Nanobody variants against a Persephonella nucleotidyltransferase domain-containing protein

The target was a nucleotidyltransferase domain-containing protein from unclassified Persephonella.

Target sequence: MISVKKIIKYNLTNREKKALKEIKDFINQIFKENKIFIYGSKAYGEPTQESDLDLLIIVPNLDWKVKKKIINKITEINWKYDTNISPIIVSKEEWIKYPTMPLFQEVKEKGLVV

Starting nanobody, numbered sequentially along the chain: ELQLVESGGGLVQAGGSLTVSCAASGFLSNYNLVGWSRQAPGKERELVAAIDDDDDIIYADTVKGRFTISRDNAKNTLYLQMNSLKPEDTAMYYCAATKVTYEGGTRYRRRYWGQGTQVTVSG

This is the structural model for those sequences.
């Protein structure tokens, strides 16, 4: 069985790996408990170099200010490393409350933990 | 293919002001994110300021309060007004635009960069 870390290693560029580490470090500074998943073509599709790196970010508490802060930081990181990381940010409450939302089912079935 | 041409760079003393402009060959309003980055020799490129398609503005912490981004959609021109310039602001300044498209259900971001205009802050 191929480990999740091996799949991430083979499917991500060095720039994407650096960007992801910076994103994870930033989210950890705001929230000690969080989950970040890679989904879409970079996780289980056939990615191209132009394909986005799709992230689902799950945090305990989410208001408009926090969401904007995270989006802005990821924009800065994308321009720094010339990457195309596309975040969706949801609260833990949303993640639990809507288990049949198609994105959440896809991530639970096929997503890769960061 | 969008073309972005920067102008207005030059040499300025520390504490001075300068405005750089970016002329676009197409409608900037068609882009999801437009803005400025910079790169000093030996350093990584960094975002300076950007405007998203909700007209929300992002500034790097290092320039907040000193720089102002604006755009004129009728003229397809993006501006960066730089005040209280420091030697650390010395860099090549690049205009950039990002377009999001969907093809076969897959999201793609394409980023277009200008060739840059040099800003040099002495003192």
């Amino acid at each position: 069985m191929i480990s999740v870390k091996k799949i991430i290693k083979y499917n991500l560029t060095n720039r994407e790996k650096k960007a992801l580490k910076e994103i994870k470090d930033f989210i950890n500074q705001i929230f000690k408990e969080n989950k970040i998943f890679i989904y879409g073509s970079k996780a289980y599709g056939e990615p191209t170099q132009e394909s986005d790196l799709d992230l689902l970010i799950i945090v305990p508490n989410l208001d408009w200010k926090v969401k904007k802060k995270i989006i802005n930081k990821i924009t800065e990181i994308n321009w720094k490393y010339d990457t195309n990381i596309s975040p969706i940010i949801v609260s833990k409450e949303e993640w639990i409350k809507y288990p049949t939302m198609p994105l959440f089912q896809e991530v639970k079935e096929k997503g890769l933990v960061v | 293919e969008l073309q972005l041409v920067e102008s207005g760079g030059g040499l300025v003393q520390a504490g001075g002001s300068l405005t750089v402009s970016c002329a676009a060959s197409g409608f900037l309003s068609n882009y999801n994110l437009v803005g400025w980055s910079r790169q000093a020799p030996g350093k990584e490129r960094e975002l300076v300021a950007a405007i998203d398609d909700d007209d929300d503005i992002i500034y790097a912490d290092t320039v907040k309060g000193r720089f102002t981004i604006s755009r004129d959609n009728a003229k397809n021109t993006l501006y960066l007004q730089m005040n209280s310039l420091k030697p650390e602001d010395t860099a090549m300044y690049y205009c950039a635009a990002t377009k999001v498209t969907y093809e076969g259900g897959t999201r793609y971001r394409r980023r277009y960069w200008g060739q840059g205009t040099q800003v040099t802050v002495s003192g």

All structures and binding effects described here were predicted, and none was measured.

The first candidate carried p.Ile58Leu in CDR2, where the isoleucine lay against target Asn72 and Thr75. It was a better predicted binder than the start and became the incumbent. Leucine touched the same two helical residues, so its differently branched shape probably fitted them more comfortably.

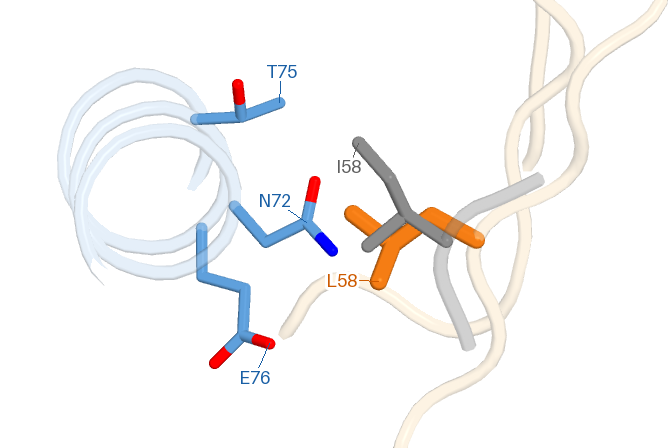
The p.Ile58Leu edit beside target Asn72, Thr75 and Glu76, with the old side chain gray, the new one orange and target residues blue. Each close-up shows one of several predicted models, with close polar atoms joined by dashes; the description keeps to bonds found in a majority of the models.

In CDR3, p.Arg109Ser replaced an arginine that formed a salt bridge with target Asp52 and hydrogen bonds with Asn84 and Ser86. The result was a poorer predicted binder than the incumbent. Serine found no stable partner, the nanobody shifted, and its framework Glu44 lost a salt bridge to target Lys80. In this background, arginine apparently helped hold the pose.

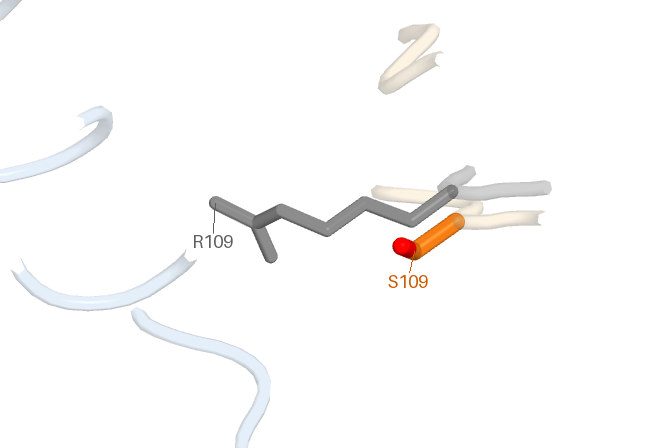
The p.Arg109Ser edit, with the old binder overlaid on the new pose.

The candidate p.Arg109Leu/p.Arg111Asn changed that arginine along with CDR3 Arg111, which rested on target Trp79, paired with Asp82, and hydrogen-bonded to Asn84 and the Thr83 backbone. It was a poorer predicted binder. Leu109 touched only target Ser86, while Asn111 kept just the hydrogen bonds. Losing two salt bridges plausibly mattered, though neither edit was tested alone.

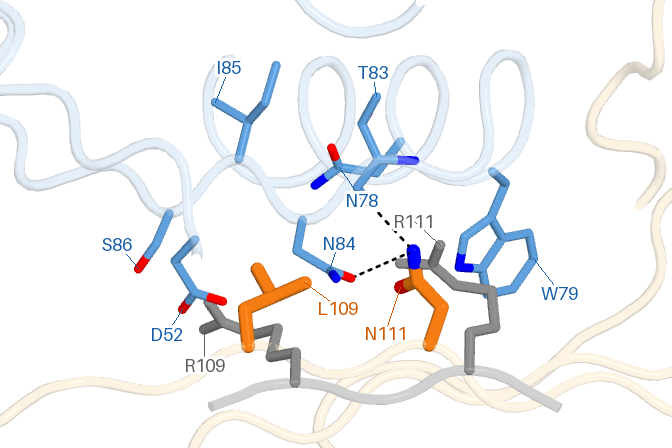
The p.Arg109Leu/p.Arg111Asn edits near target Asp52, Trp79, Thr83, Asn84 and Ser86.

Next, p.Leu58Ile/p.Arg111His reverted the leucine on target Asn72 and Thr75 and replaced the arginine paired with Asp82. This made a poorer predicted binder. Ile58 touched only Asn72, and His111 kept the Trp79 contact and hydrogen bonds without the salt bridge. Binder Arg109 also lost its bridge. New pairings of binder Asp52 and Asp54 with target Lys68 seemingly could not compensate.

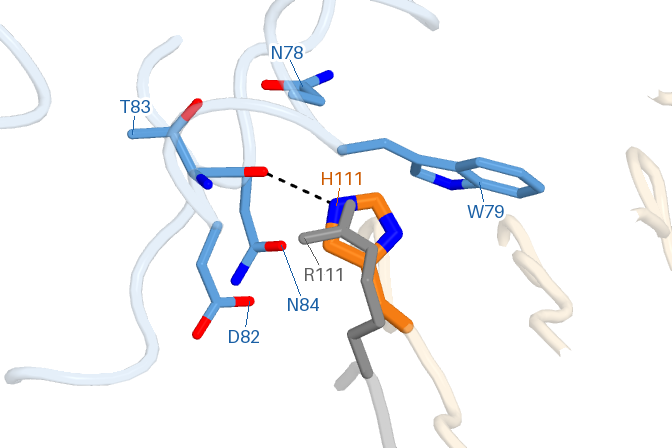
The p.Arg111His edit beside target Trp79, Asp82, Thr83 and Asn84.

The edits p.Thr98Leu/p.Arg110Gly altered CDR3 residues that only grazed target Trp79 and Glu50, respectively. A far poorer predicted binder resulted. Leu98 settled against Trp79, but Gly110 had no lasting contact, and a shifted pose separated binder Glu44 from target Lys80. Added bulk or a more flexible loop could have been responsible.

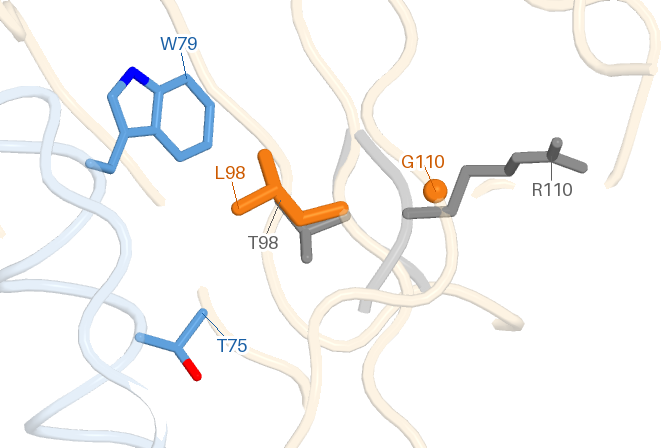
The p.Thr98Leu/p.Arg110Gly edits with target Thr75 and Trp79, the old binder overlaid on the new pose.

With p.Ala96Trp, the change fell on a small CDR3 residue nestled against target Trp79. This candidate was a far poorer predicted binder. It could not be placed reliably on the target, perhaps because the new ring needed the space that Trp79 occupied.

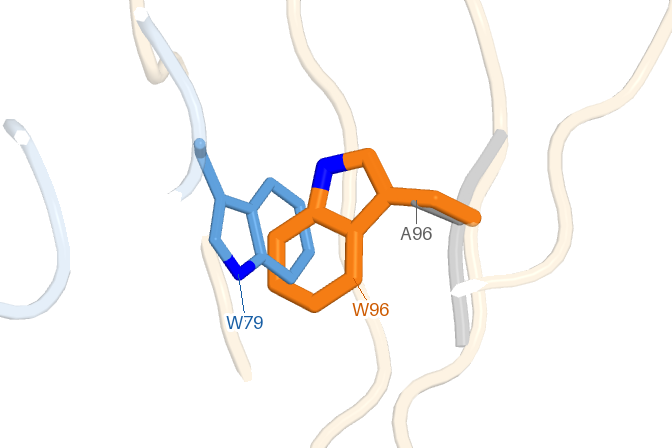
The p.Ala96Trp edit beside target Trp79, with the variant overlaid on the earlier pose.

The CDR3 edit p.Arg107His replaced an arginine that only brushed target Asp52 and Ser86 in the incumbent. It gave a poorer predicted binder. Histidine lay against target Ser86 and Pro87, but the nanobody moved and lost its salt bridge to Lys80. A long, positive side chain may have suited the area around acidic Asp52 better.

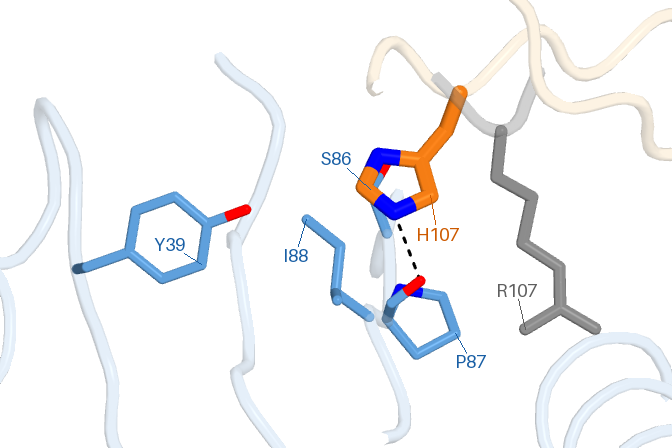
The p.Arg107His edit near target Tyr39, Ser86, Pro87 and Ile88, with the old binder overlaid on the new pose.

The pair p.Ala96Met/p.Arg109Tyr changed the alanine against target Trp79 and the arginine spanning Asp52, Asn84 and Ser86. Together they made a far poorer predicted binder, with no dependable binding orientation. Crowding at position 96 would agree with the tryptophan result, although tyrosine might also have contributed.

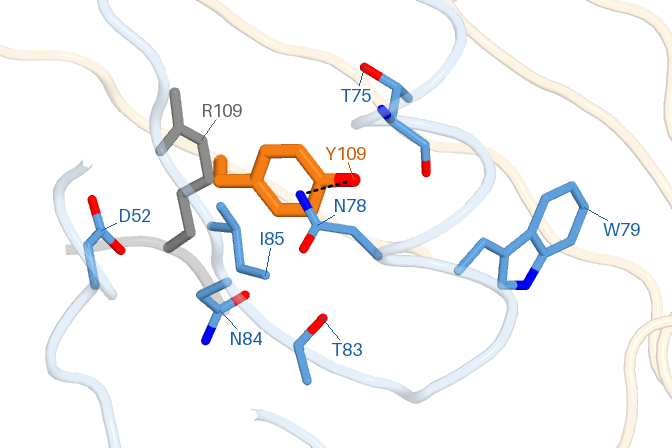
The p.Arg109Tyr edit near target Asp52, Trp79 and Asn84.

In p.Arg109Ser/p.Arg110Lys, both the arginine paired with target Asp52 and its neighbor near target Glu50 were replaced. The candidate was a poorer predicted binder. Neither new residue held a contact, and the interface rearranged as it had with p.Arg109Ser alone, which pointed to serine as the likely cause.

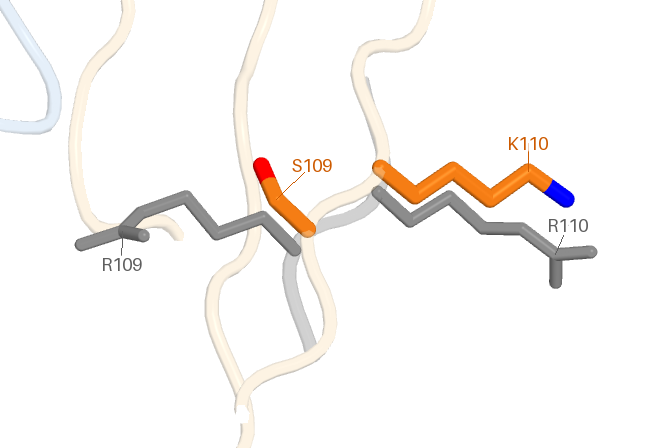
The p.Arg109Ser/p.Arg110Lys edits, with the old binder overlaid on the new pose.

The single edit p.Arg110Asn put a neutral amide where arginine had skimmed target Glu50. It produced a poorer predicted binder. Asparagine made no persistent contact, and the pose moved at the cost of the bridge to target Lys80. Length or positive charge here seemed to matter more than the faint contact suggested.

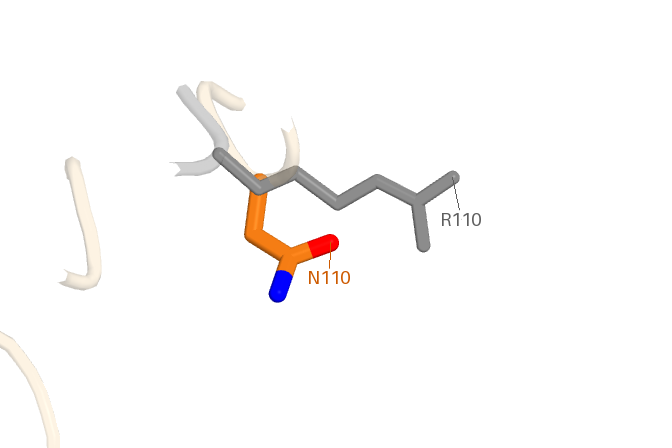
The p.Arg110Asn edit, with the old binder overlaid on the new pose.

With p.Tyr108Phe, the CDR3 tyrosine lying against target Glu50 gave up its hydroxyl. This was a far poorer predicted binder, for which no trustworthy pose emerged. A polar group may have been needed beside this acidic loop, but the tyrosine's contacts did not explain so large an effect.

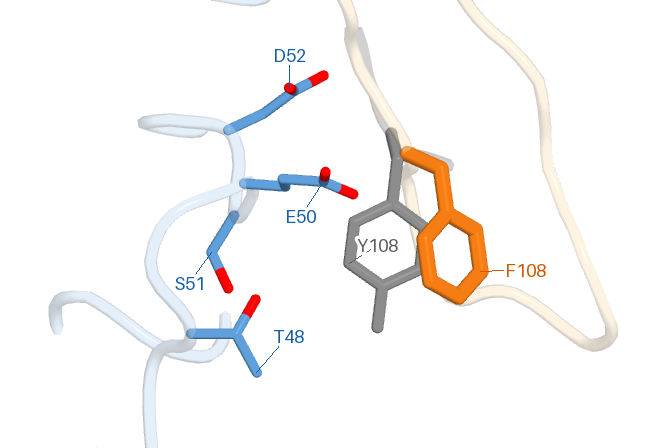
The p.Tyr108Phe edit near target Glu50, Ser51 and Asp52, with the variant overlaid on the earlier pose.

On its own, p.Arg110Lys exchanged the arginine at the edge of target Glu50 for lysine. The candidate was about as good a predicted binder as the incumbent, which stayed in place. Lysine formed a salt bridge with Glu50, and binder Asp56 gained one with target Lys68. Keeping the positive charge appeared sufficient, and the added pairings brought no clear benefit.

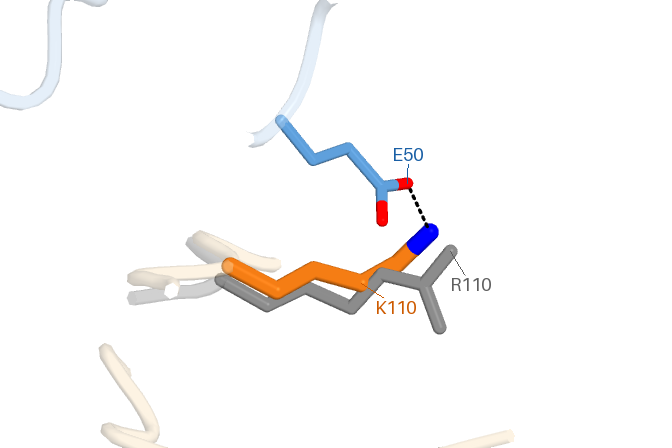
The p.Arg110Lys edit beside target Glu50.

Back in CDR2, p.Leu58Asp replaced the leucine resting on target Asn72 and Thr75. The outcome was a far poorer predicted binder that could not be positioned with confidence. A short, charged side chain was probably costly to bury against this helix, especially near target Glu76.

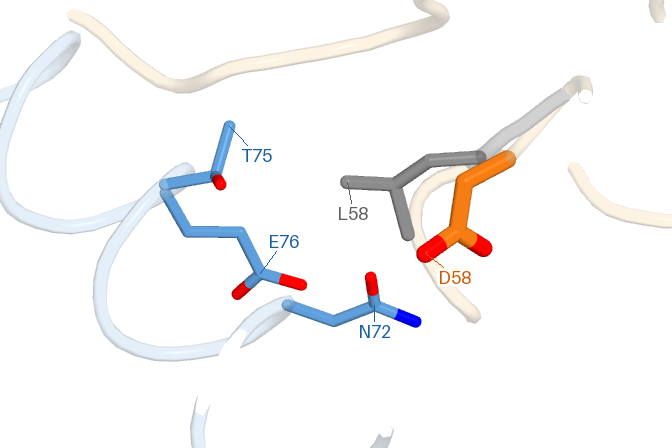
The p.Leu58Asp edit near target Asn72, Thr75 and Glu76, with the variant overlaid on the earlier pose.

The candidate p.Leu33Tyr/p.Tyr108Asn changed a CDR1 leucine on target Trp79 and the tyrosine on Glu50. It proved a poorer predicted binder. Tyr33 touched target Thr75 instead of Trp79, while Asn108 kept the Glu50 contact and hydrogen-bonded to the target Ser51 backbone. Less packing around Trp79 was a plausible cause, but the two effects could not be separated.

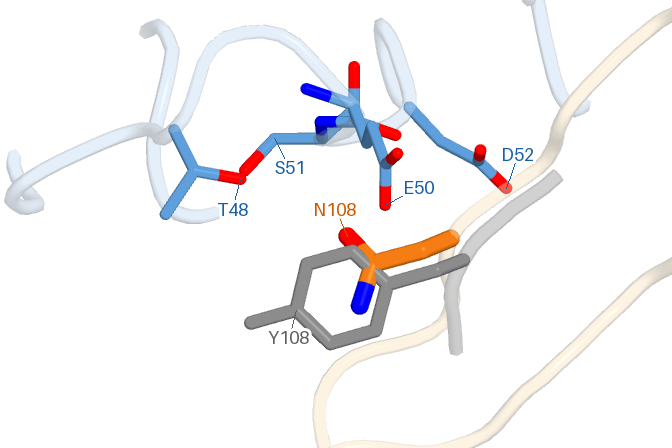
The p.Tyr108Asn edit near target Glu50, Ser51 and Asp52.

The edit p.Arg111Phe put an aromatic ring where arginine had engaged target Trp79, Asp82, Thr83 and Asn84. It yielded a far poorer predicted binder, and its placement was uncertain. Unlike histidine and asparagine, phenylalanine offered no side-chain hydrogen bonds, which may explain the larger penalty.

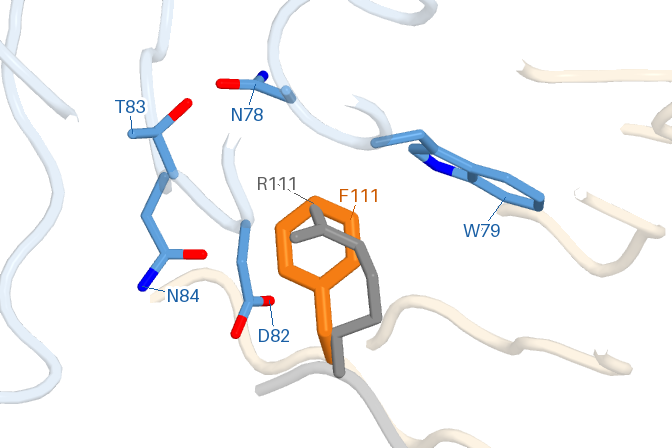
The p.Arg111Phe edit beside target Trp79, Asp82, Thr83 and Asn84.

In p.Asp54Arg/p.Arg109Ser, a CDR2 aspartate with no regular target contact changed together with the arginine that reached target Asp52, Asn84 and Ser86. This candidate was a better predicted binder and became the incumbent, with Leu58 retained. Ser109 hydrogen-bonded to target Asp52 through its side chain and to Asp52 and Asn84 through backbone interactions. Binder Arg107 gained a backbone-to-backbone hydrogen bond with that aspartate, and binder Asp56 paired with target Lys68.

Because p.Arg109Ser alone had been unfavorable, Arg54 made the difference in this background, yet it held no contact that explained why. It may have acted indirectly, by offsetting the negative charge of the aspartate-rich CDR2.

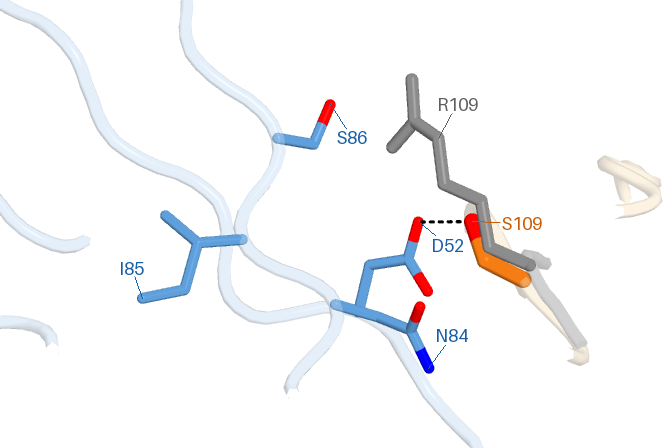
The p.Arg109Ser edit near target Asp52, Asn84, Ile85 and Ser86.

On the new incumbent, p.Leu58Thr/p.Tyr108Pro replaced the leucine against target Asn72 and Thr75 and the tyrosine against Glu50 and Ser51. It was a far poorer predicted binder, lacking a reliable pose. Threonine may have offered too little nonpolar surface, or proline may have distorted CDR3.

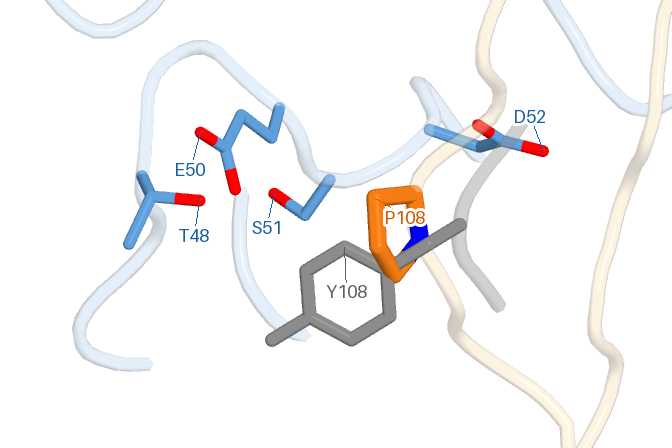
The p.Tyr108Pro edit near target Glu50, Ser51 and Asp52, with the variant overlaid on the earlier pose.

The best design overall carried p.Asp54Arg/p.Ile58Leu/p.Arg109Ser. It was a far better predicted binder than the start, and its interface was modelled with moderate confidence.

Final sequence: ELQLVESGGGLVQAGGSLTVSCAASGFLSNYNLVGWSRQAPGKERELVAAIDDRDDILYADTVKGRFTISRDNAKNTLYLQMNSLKPEDTAMYYCAATKVTYEGGTRYSRRYWGQGTQVTVSG

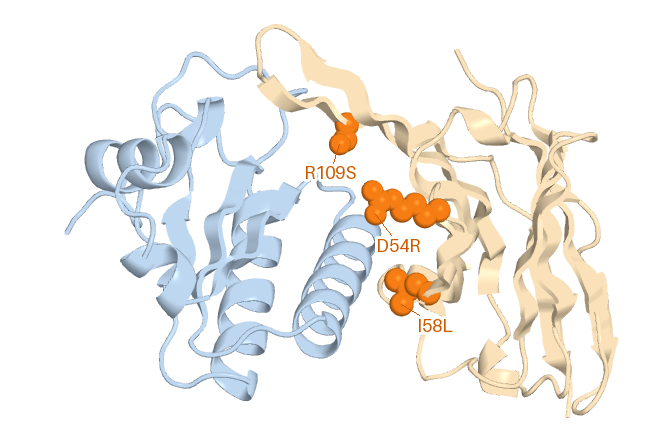
The whole final complex, with the target pale blue, the binder pale orange and side chains that differ from the start as orange spheres.

The predictions favored a binder that surrounded target Trp79 with Leu33, Leu47, Trp113 and a small Ala96, and laid Leu58 against target Asn72 and Thr75. Acidic binder residues Glu44 and Asp56 met target Lys80 and Lys68, respectively. Along the target's acidic loops, the preferred CDR3 had Arg107 at Asp52, Tyr108 against Glu50 and Ser51, a positive residue at 110, and Arg111 pairing with Asp82 while hydrogen-bonding to Thr83 and Asn84. Serine at binder position 109 was favored only alongside Arg54, and otherwise arginine was preferred. The predictions argued against bulk at binder position 96, negative charge at 58, phenylalanine at 108 or 111, and loss of positive charge at 107, 110 or 111.